Scientist: How does a binder grip a site where small hydrophobic patches lie among charged side chains and exposed loop backbone? The target is an NlpE N-terminal domain-containing copper resistance protein from Dyadobacter.

Target sequence: MKFTRFLILMTLTFASVMATSSSPDPVTYVSASPCDAVARHYLDIPKDLDCEMIKWRLSLHKDPRNQSPTRFELTYTYGMTKPGTEGFMNGGFTKALKGQWSSTKSTAPSAGTDVYKLTPDSGKGSISFLKLDENVLHLLDLKGNLMIGNAGYSYTLNKQ

Starting 90-residue minibinder: MKKKAEELLARLQNAAKNLDFDDEEEFEETIDEMAKDKKAAQYIEILEILIVQLLKELKDSDSPRAKKVKKMLKKLLKKLRKIAIKRALN

A model of the two together, with the target as the first chain:
């Protein structure tokens, strides 16, 4: 019987260390809503400021390992509209919120429906959305009821 | 626009209840009119909510008729979402 002594060179391939945790792209939702008192409260928009529309851009991040919620980024632009356009007089005012988000089950309006809750880093009050489906969120008021849009604007957020 | 939108809402609910979906072209035409009307956002909002709710109610219904209704509801929802996204991004 032949002696086969292969010194198995343990080539440590960097593949075992290259579990690349590329963050998945965030899921982004957009809307053009009214500028009602509840939305102004959520977004710290002055009660006496002239405002017809809020454009929302909400990005939700998840941990790529277990898909749990992590961070949110909400950018919003608000103000008076420029007639004949989809945009703002003088470009509007642009602000941002960021923090943590979570998903829980609602007891209403449909039992077992997910509610997304934003908790800003600033410590201001939370902002909640009903998850209608993977592509459609809807803003909730402080009592957990659906916000109601008007002829020009909607509180439904659509995945981009 | 209000009367057309209310009729569309009622017909969608009826189509999902009876698993019978006719006049598909009329639904698409009404949604196309909403796309041109800056005052129709509330109807788009209500239709998105209704259609998602109807799809949830039909989730476990797998008959050929239920599948046809779900397919049409998904198509209409996709159209409504495209309109809303365009307005939010412009």
């Amino acid at each position: 019987m032949k002696f086969t002594r292969f010194l198995i060179l343990m080539t440590l391939t960097f593949a075992s260390v290259m579990a690349t945790s590329s963050s998945p792209d965030p899921v982004t939702y957009v809307s053009a809503s009214p500028c009602d008192a509840v939305a102004r409260h959520y977004l710290d928009i002055p009660k006496d400021l002239d405002c017809e529309m809020i454009k929302w851009r909400l990005s939700l991040h998840k941990d790529p390992r277990n898909q749990s919620p992590t961070r949110f980024e909400l950018t919003y632009t608000y103000g008076m509209t420029k007639p004949g356009t989809e945009g703002f007089m003088n470009g509007g005012f642009t602000k941002a919120l960021k923090g943590q988000w979570s998903s829980t089950k609602s007891t209403a309006p449909s039992a077992g429906t997910d509610v997304y809750k934003l908790t800003p880093d600033s410590g201001k009050g939370s902002i909640s959305f009903l998850k209608l489906d993977e592509n459609v969120l809807h803003l909730l008021d402080l009592k957990g009821n659906l916000m109601i849009g008007n002829a020009g604007y909607s509180y439904t957020l659509n995945k981009q | 626009m209000k009367k057309k939108a209310e009729e569309l809402l009622a017909r969608l609910q009826n189509a999902a209840k009876n698993l019978d979906f006719d006049d598909e072209e009329e639904f698409e035409e009404t949604i196309d009119e909403m796309a041109k009307d800056k005052k129709a956002a509330q109807y788009i909002e209500i239709l998105e909510i209704l259609i998602v709710q109807l799809l949830k109610e039909l989730k476990d219904s797998d008959s050929p008729r239920a599948k046809k209704v779900k397919k049409m509801l998904k198509k209409l929802l996709k159209k409504l979402r495209k309109i809303a996204i365009k307005r939010a991004l412009n």

Colleague: It has to cover those patches while giving buried polar groups a partner. All structures and binding changes here are computed from modelled interfaces, not measured. Each variant is compared with the template, the best design so far.

Scientist: What does L8I+K39N+A41Q do?

Colleague: Computed binding goes down. Binder position 8 has no steady contact either way. Asn39 only grazes target Ala151, where lysine packed, and Gln41 keeps its backbone hydrogen bond but loses target Tyr153. New contacts from binder Arg87 apparently cannot compensate.

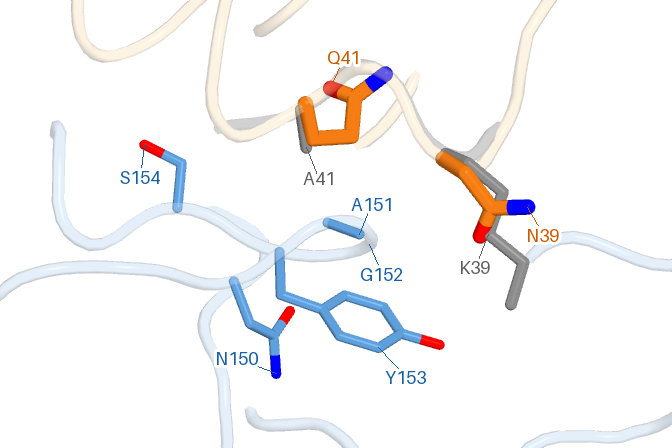
A41Q and K39N beside target Ala151 to Tyr153, with old side chains gray, new ones orange and target residues blue. Throughout, dashed lines are the polar contacts of just the one model drawn; a bond that most other predictions lack is treated as absent in the text.

Scientist: And Q53P+A88E?

Colleague: Predicted affinity is far lower, with no reliable bound arrangement. Gln53 has no steady target contact, but proline could disrupt helix 3. Glutamate could also fit poorly where Ala88 nestles against target Val30 and Ser31.

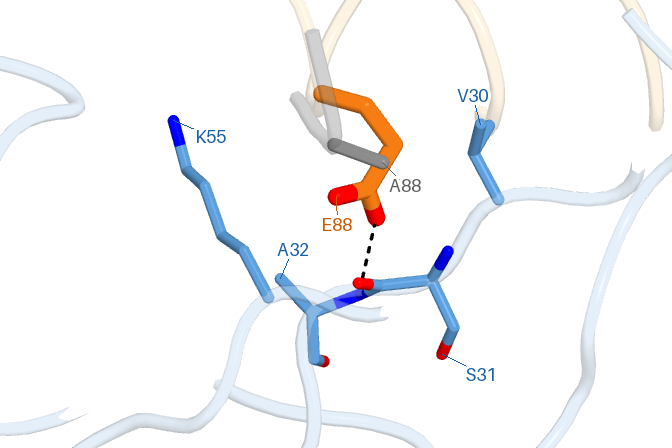
A88E near target Val30 and Ser31.

Scientist: What about K38Y+A40D+A88M?

Colleague: It comes out far behind in the prediction, and its placement is uncertain. Tyrosine cannot reproduce Lys38's salt bridge to target Glu86, Asp40 might disturb the backbone pairing with target Ala151, and Met88 may be too bulky.

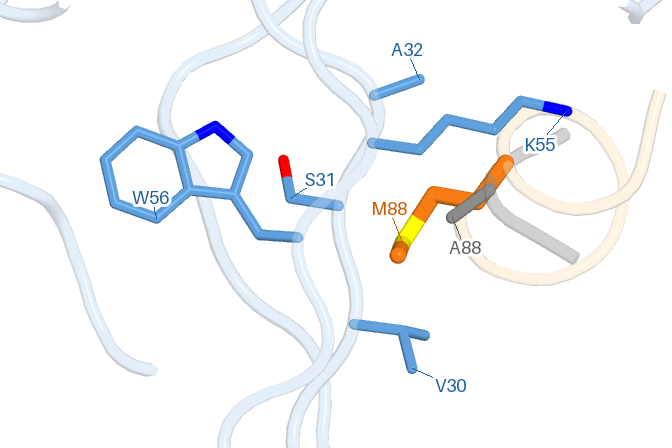
A88M overlaid on the template's pose, near target Val30 and Ser31.

Scientist: How does I49T+N90A fare?

Colleague: It is expected to be a much weaker binder. Ala90 keeps asparagine's contacts with target Lys55 and Glu86, while Thr49 loses only a glancing touch on target Leu146. The contacts don't explain so large a drop.

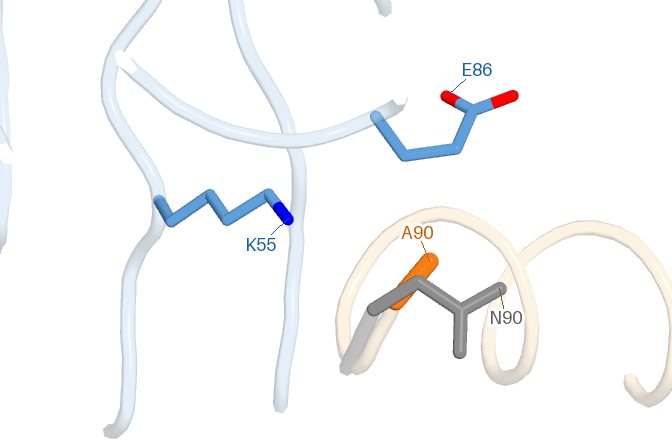
N90A beside target Lys55 and Glu86.

Scientist: And I49F+N90L?

Colleague: Computed binding goes down sharply. Phe49 settles against target Ser110, Leu130 and Leu146, but Leu90 loses the terminal contacts, and binder Arg81 leaves target Val136. The ring may gain its packing by shifting the binder.

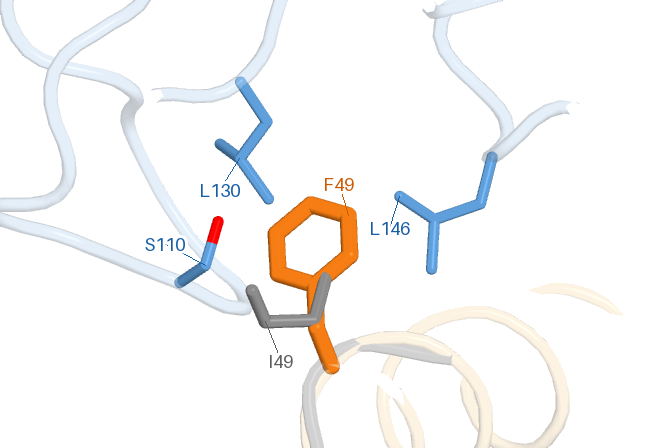
I49F near target Ser110, Leu130 and Leu146, with the old binder overlaid on the new pose.

Scientist: What happens with E48Q+L77E+N90Q?

Colleague: The combination is predicted to be neutral, so the template stays. Gln48 preserves the hydrogen bond to target Asn158, and Gln90 the terminal contacts. Glu77 brings like charge near target Asp133, and binder Arg81 loses target Asn158 and Lys159, without evident net cost.

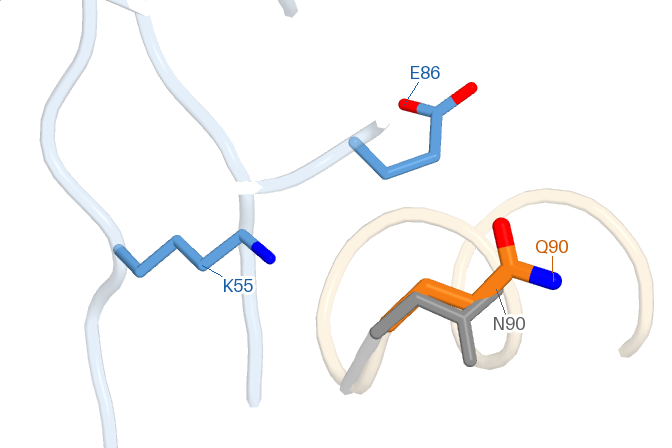
N90Q beside target Lys55 and Glu86.

Scientist: And R87K+N90S?

Colleague: Predicted affinity is higher, and both edits enter the template. Arg87 only brushes the target, whereas Lys87 lies against target Glu86 and Tyr153 and hydrogen-bonds to the Gly152 backbone. Ser90 retains the old contacts, so lysine seems the likelier contributor, though it isn't isolated.

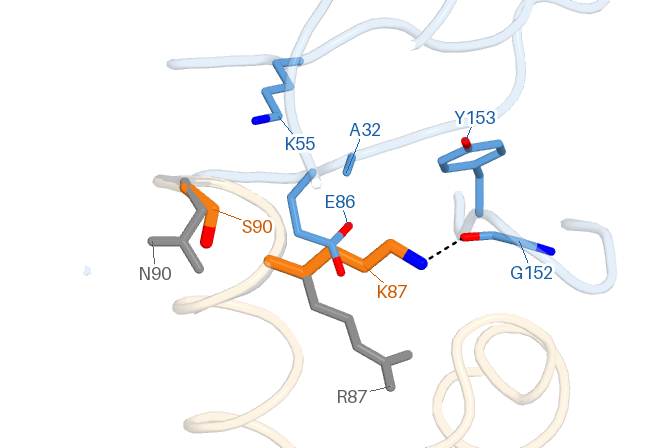
R87K and N90S with target Lys55, Glu86, Gly152 and Tyr153.

Scientist: What about K39N+E48I+V52I?

Colleague: Computed binding goes up, and all three are carried forward. On helix 3, Ile48 trades a hydrogen bond to target Asn158 for packing against target Val136. Ile52 also reaches that valine while keeping target Leu132 and Asp133. Covering this hydrophobic patch plausibly outweighs the polar bond. Asn39, like lysine, rests on target Ala151.

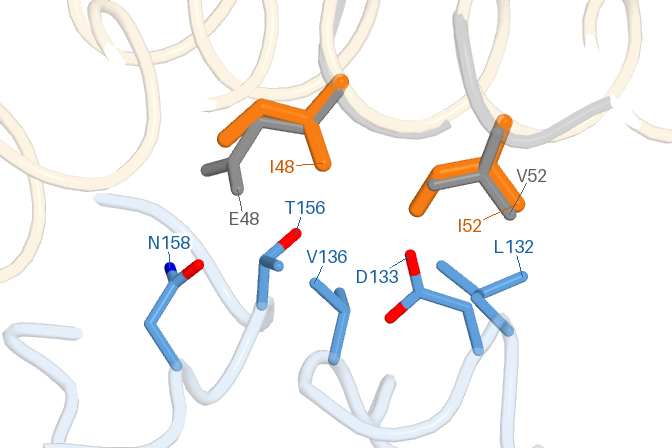
V52I and E48I with target Leu132, Asp133, Val136 and Asn158.

Scientist: How does A40G+K87R compare?

Colleague: It comes out behind in the prediction. Arg87 gives up lysine's packing and its bond to target Gly152, consistent with lysine fitting better. Gly40 keeps its backbone bond to target Ala151 but may loosen the binder's loop.

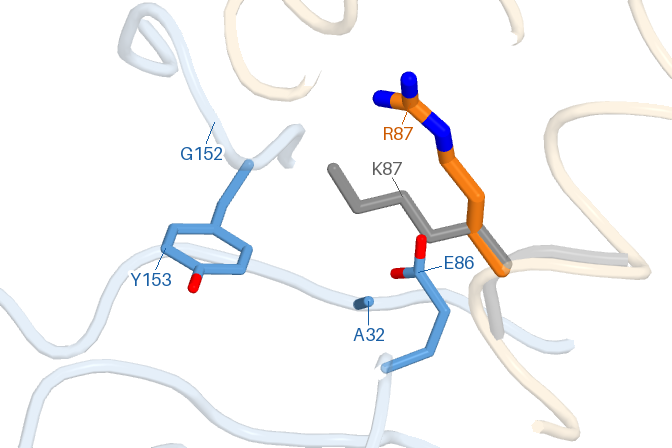
K87R near target Glu86, Gly152 and Tyr153.

Scientist: And N39L+I52W?

Colleague: The pair is predicted to be deleterious. Leu39 still meets target Ala151. Trp52 reaches target Leu130 and bonds to the Leu132 backbone, but binder Lys56 loses its own bond there. Binder positions 48 and 52 both leave target Val136, suggesting the large ring displaces useful packing.

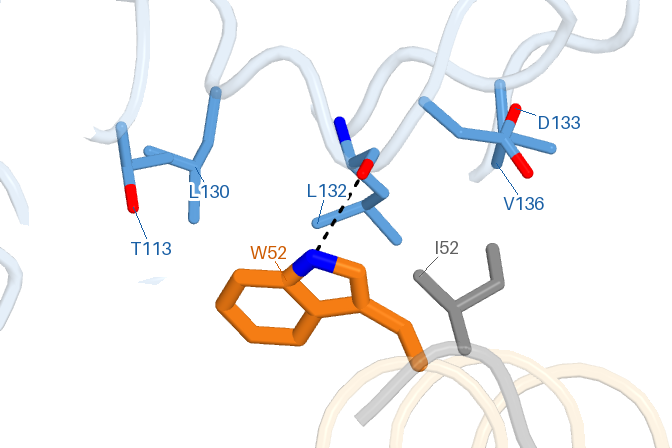
I52W with target Leu130, Leu132 and Val136.

Scientist: What does A41Y+R81N+A84Y do?

Colleague: Predicted affinity is much lower, and no dependable pose emerges. Asparagine is probably too short to replace Arg81 across target Asn135, Val136, Asn158 and Lys159. Two tyrosines replacing alanines may also crowd the interface.

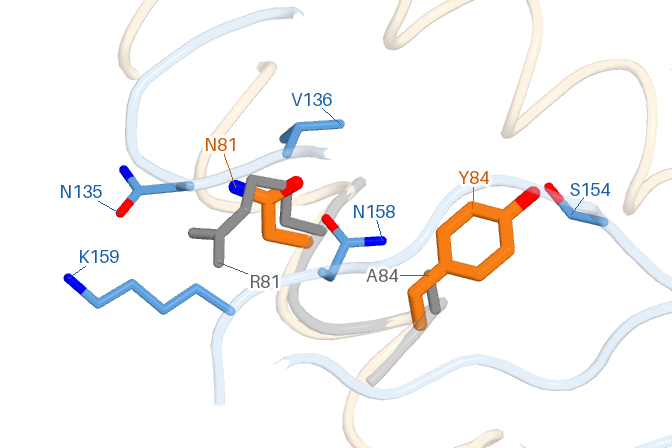
R81N and A84Y overlaid on the template's pose, near target Asn135, Val136 and Asn158.

Scientist: And I52Y+I85Y?

Colleague: Computed binding falls steeply. Tyr85 keeps target Val30 and Asn158 and adds Gln160, but Tyr52 holds only target Leu132. As with tryptophan, binder positions 48 and 52 lose target Val136, which may contribute. Binder Glu45 also loses its bond to target Ser154.

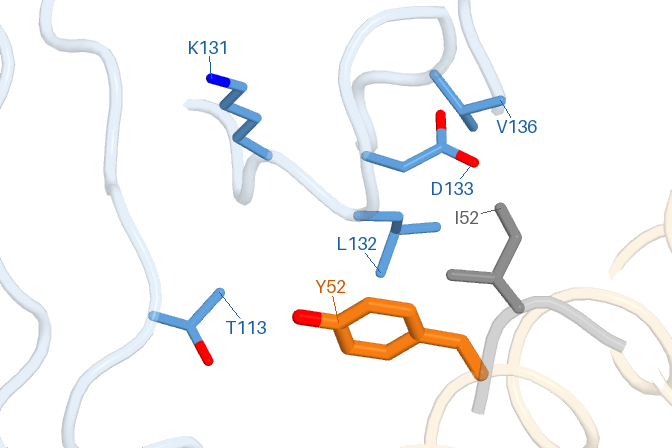
I52Y beside target Leu132, Asp133 and Val136.

Scientist: How about A41G+I48M?

Colleague: This variant is expected to be a weaker binder. Met48 keeps target Val136 and adds Thr156, while Gly41 keeps its backbone bond but no longer packs against target Gly152 and Tyr153. Alanine's methyl may both fill that space and steady helix 3.

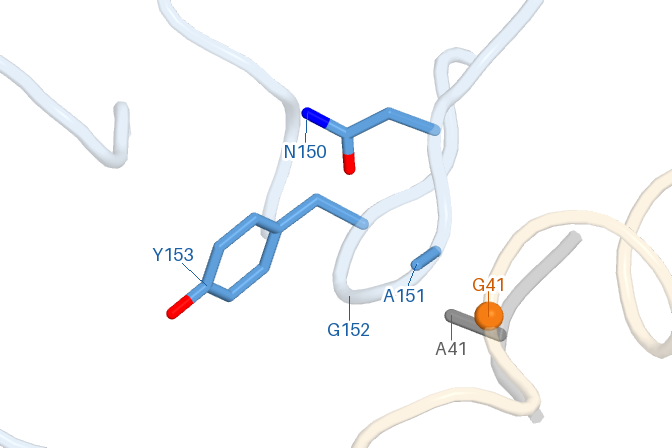
A41G beside target Ala151, Gly152 and Tyr153.

Scientist: And N39D+A41V+R81E?

Colleague: It lands far behind in the prediction and cannot be placed confidently. Glu81 cannot donate arginine's hydrogen bonds and may repel target Asp133. Asp39 and branched Val41 could also upset the fit around target Ala151.

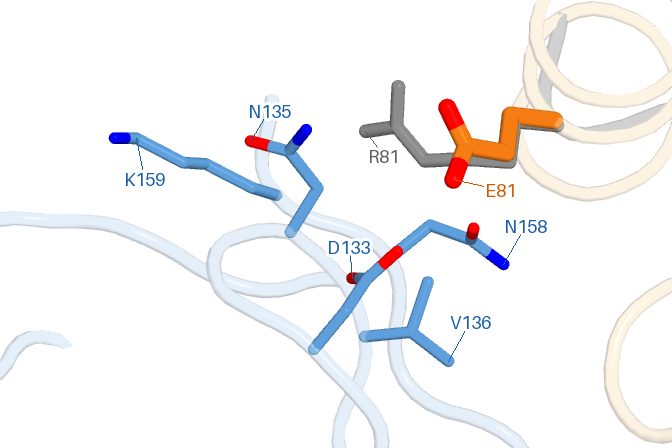
R81E overlaid on the template's pose, near target Asp133, Asn158 and Lys159.

Scientist: What happens with A40H+I52L+A88K?

Colleague: Predicted affinity is far lower, with the binding geometry unresolved. Every variant enlarging Ala88 behaves this way, suggesting little room beside target Val30 and Ser31. Each carries other edits, however, and these alter residues facing target Ala151 and Val136.

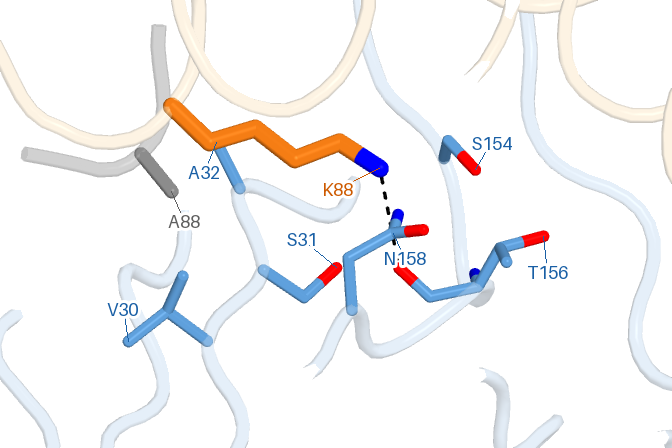
A88K near target Val30, Ser31 and Ala32.

Scientist: And A41H+Q53F?

Colleague: Computed binding goes down. His41 keeps alanine's contacts, and position 53 still has no steady partner. The cost may be indirect, since binder Gln42 loses packing against target Gly149 and Asn150. Binder Lys87 also swaps packing for a salt bridge with target Glu86.

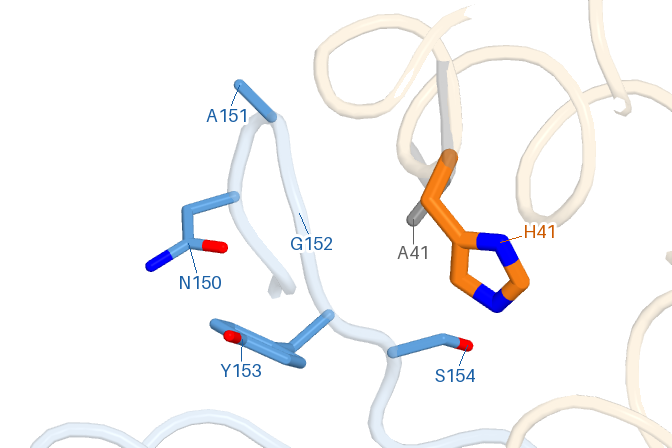
A41H beside target Asn150 to Tyr153.

Scientist: What about L77A+L89Y?

Colleague: It is predicted to be strongly deleterious. Ala77 loses a faint contact with target Asp133, and Tyr89 keeps target Gln160 but leaves Val30. Binder Gln42 and Glu45 also lose contacts with target Gly149, so changes in helix 4 may unsettle helix 3.

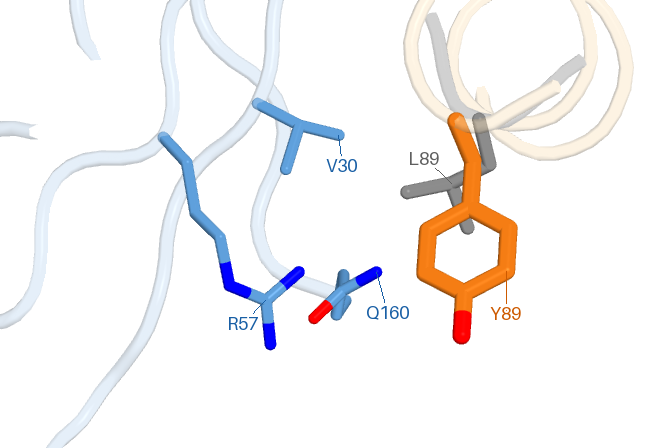
L89Y near target Val30 and Gln160.

Scientist: Which design is best overall?

Colleague: The template carrying K39N+E48I+V52I+R87K+N90S, which has a confidently modelled interface and higher predicted affinity than the start.

Its sequence: MKKKAEELLARLQNAAKNLDFDDEEEFEETIDEMAKDKNAAQYIEILIILIIQLLKELKDSDSPRAKKVKKMLKKLLKKLRKIAIKKALS

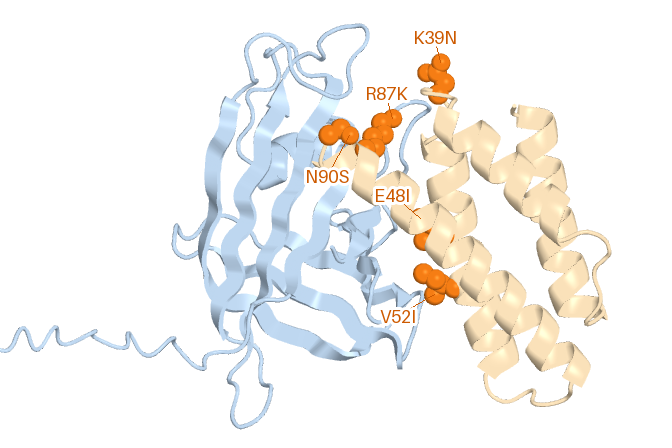
The final complex, with the target pale blue, the binder pale orange and side chains differing from the start as orange spheres.

Scientist: So what does this target want from a binder?

Colleague: The predictions favor backbone pairing between binder residues 40 to 42 and target Asn150 and Ala151, with alanine at binder position 41. Binder Glu45 adds hydrogen bonds to the same loop. Medium-sized aliphatic side chains, Ile48 and Ile52, cover the target's Leu132 and Val136 patch, with binder Lys56 bonding at its edge.

Along helix 4, they favor long hydrogen-bond donors, Arg81 and Lys87, that reach the target's backbone, plus hydrophobic Ile85, small Ala88 and Leu89 around target Val30. Binder residue 90 bonds through its backbone, a contact retained with small or polar side chains.

They disfavor aromatics at binder position 52, bulk at 88, glycine or larger residues at 41, and replacing Ile49 or Arg81. Because every variant combines edits, these single-position preferences remain inferences.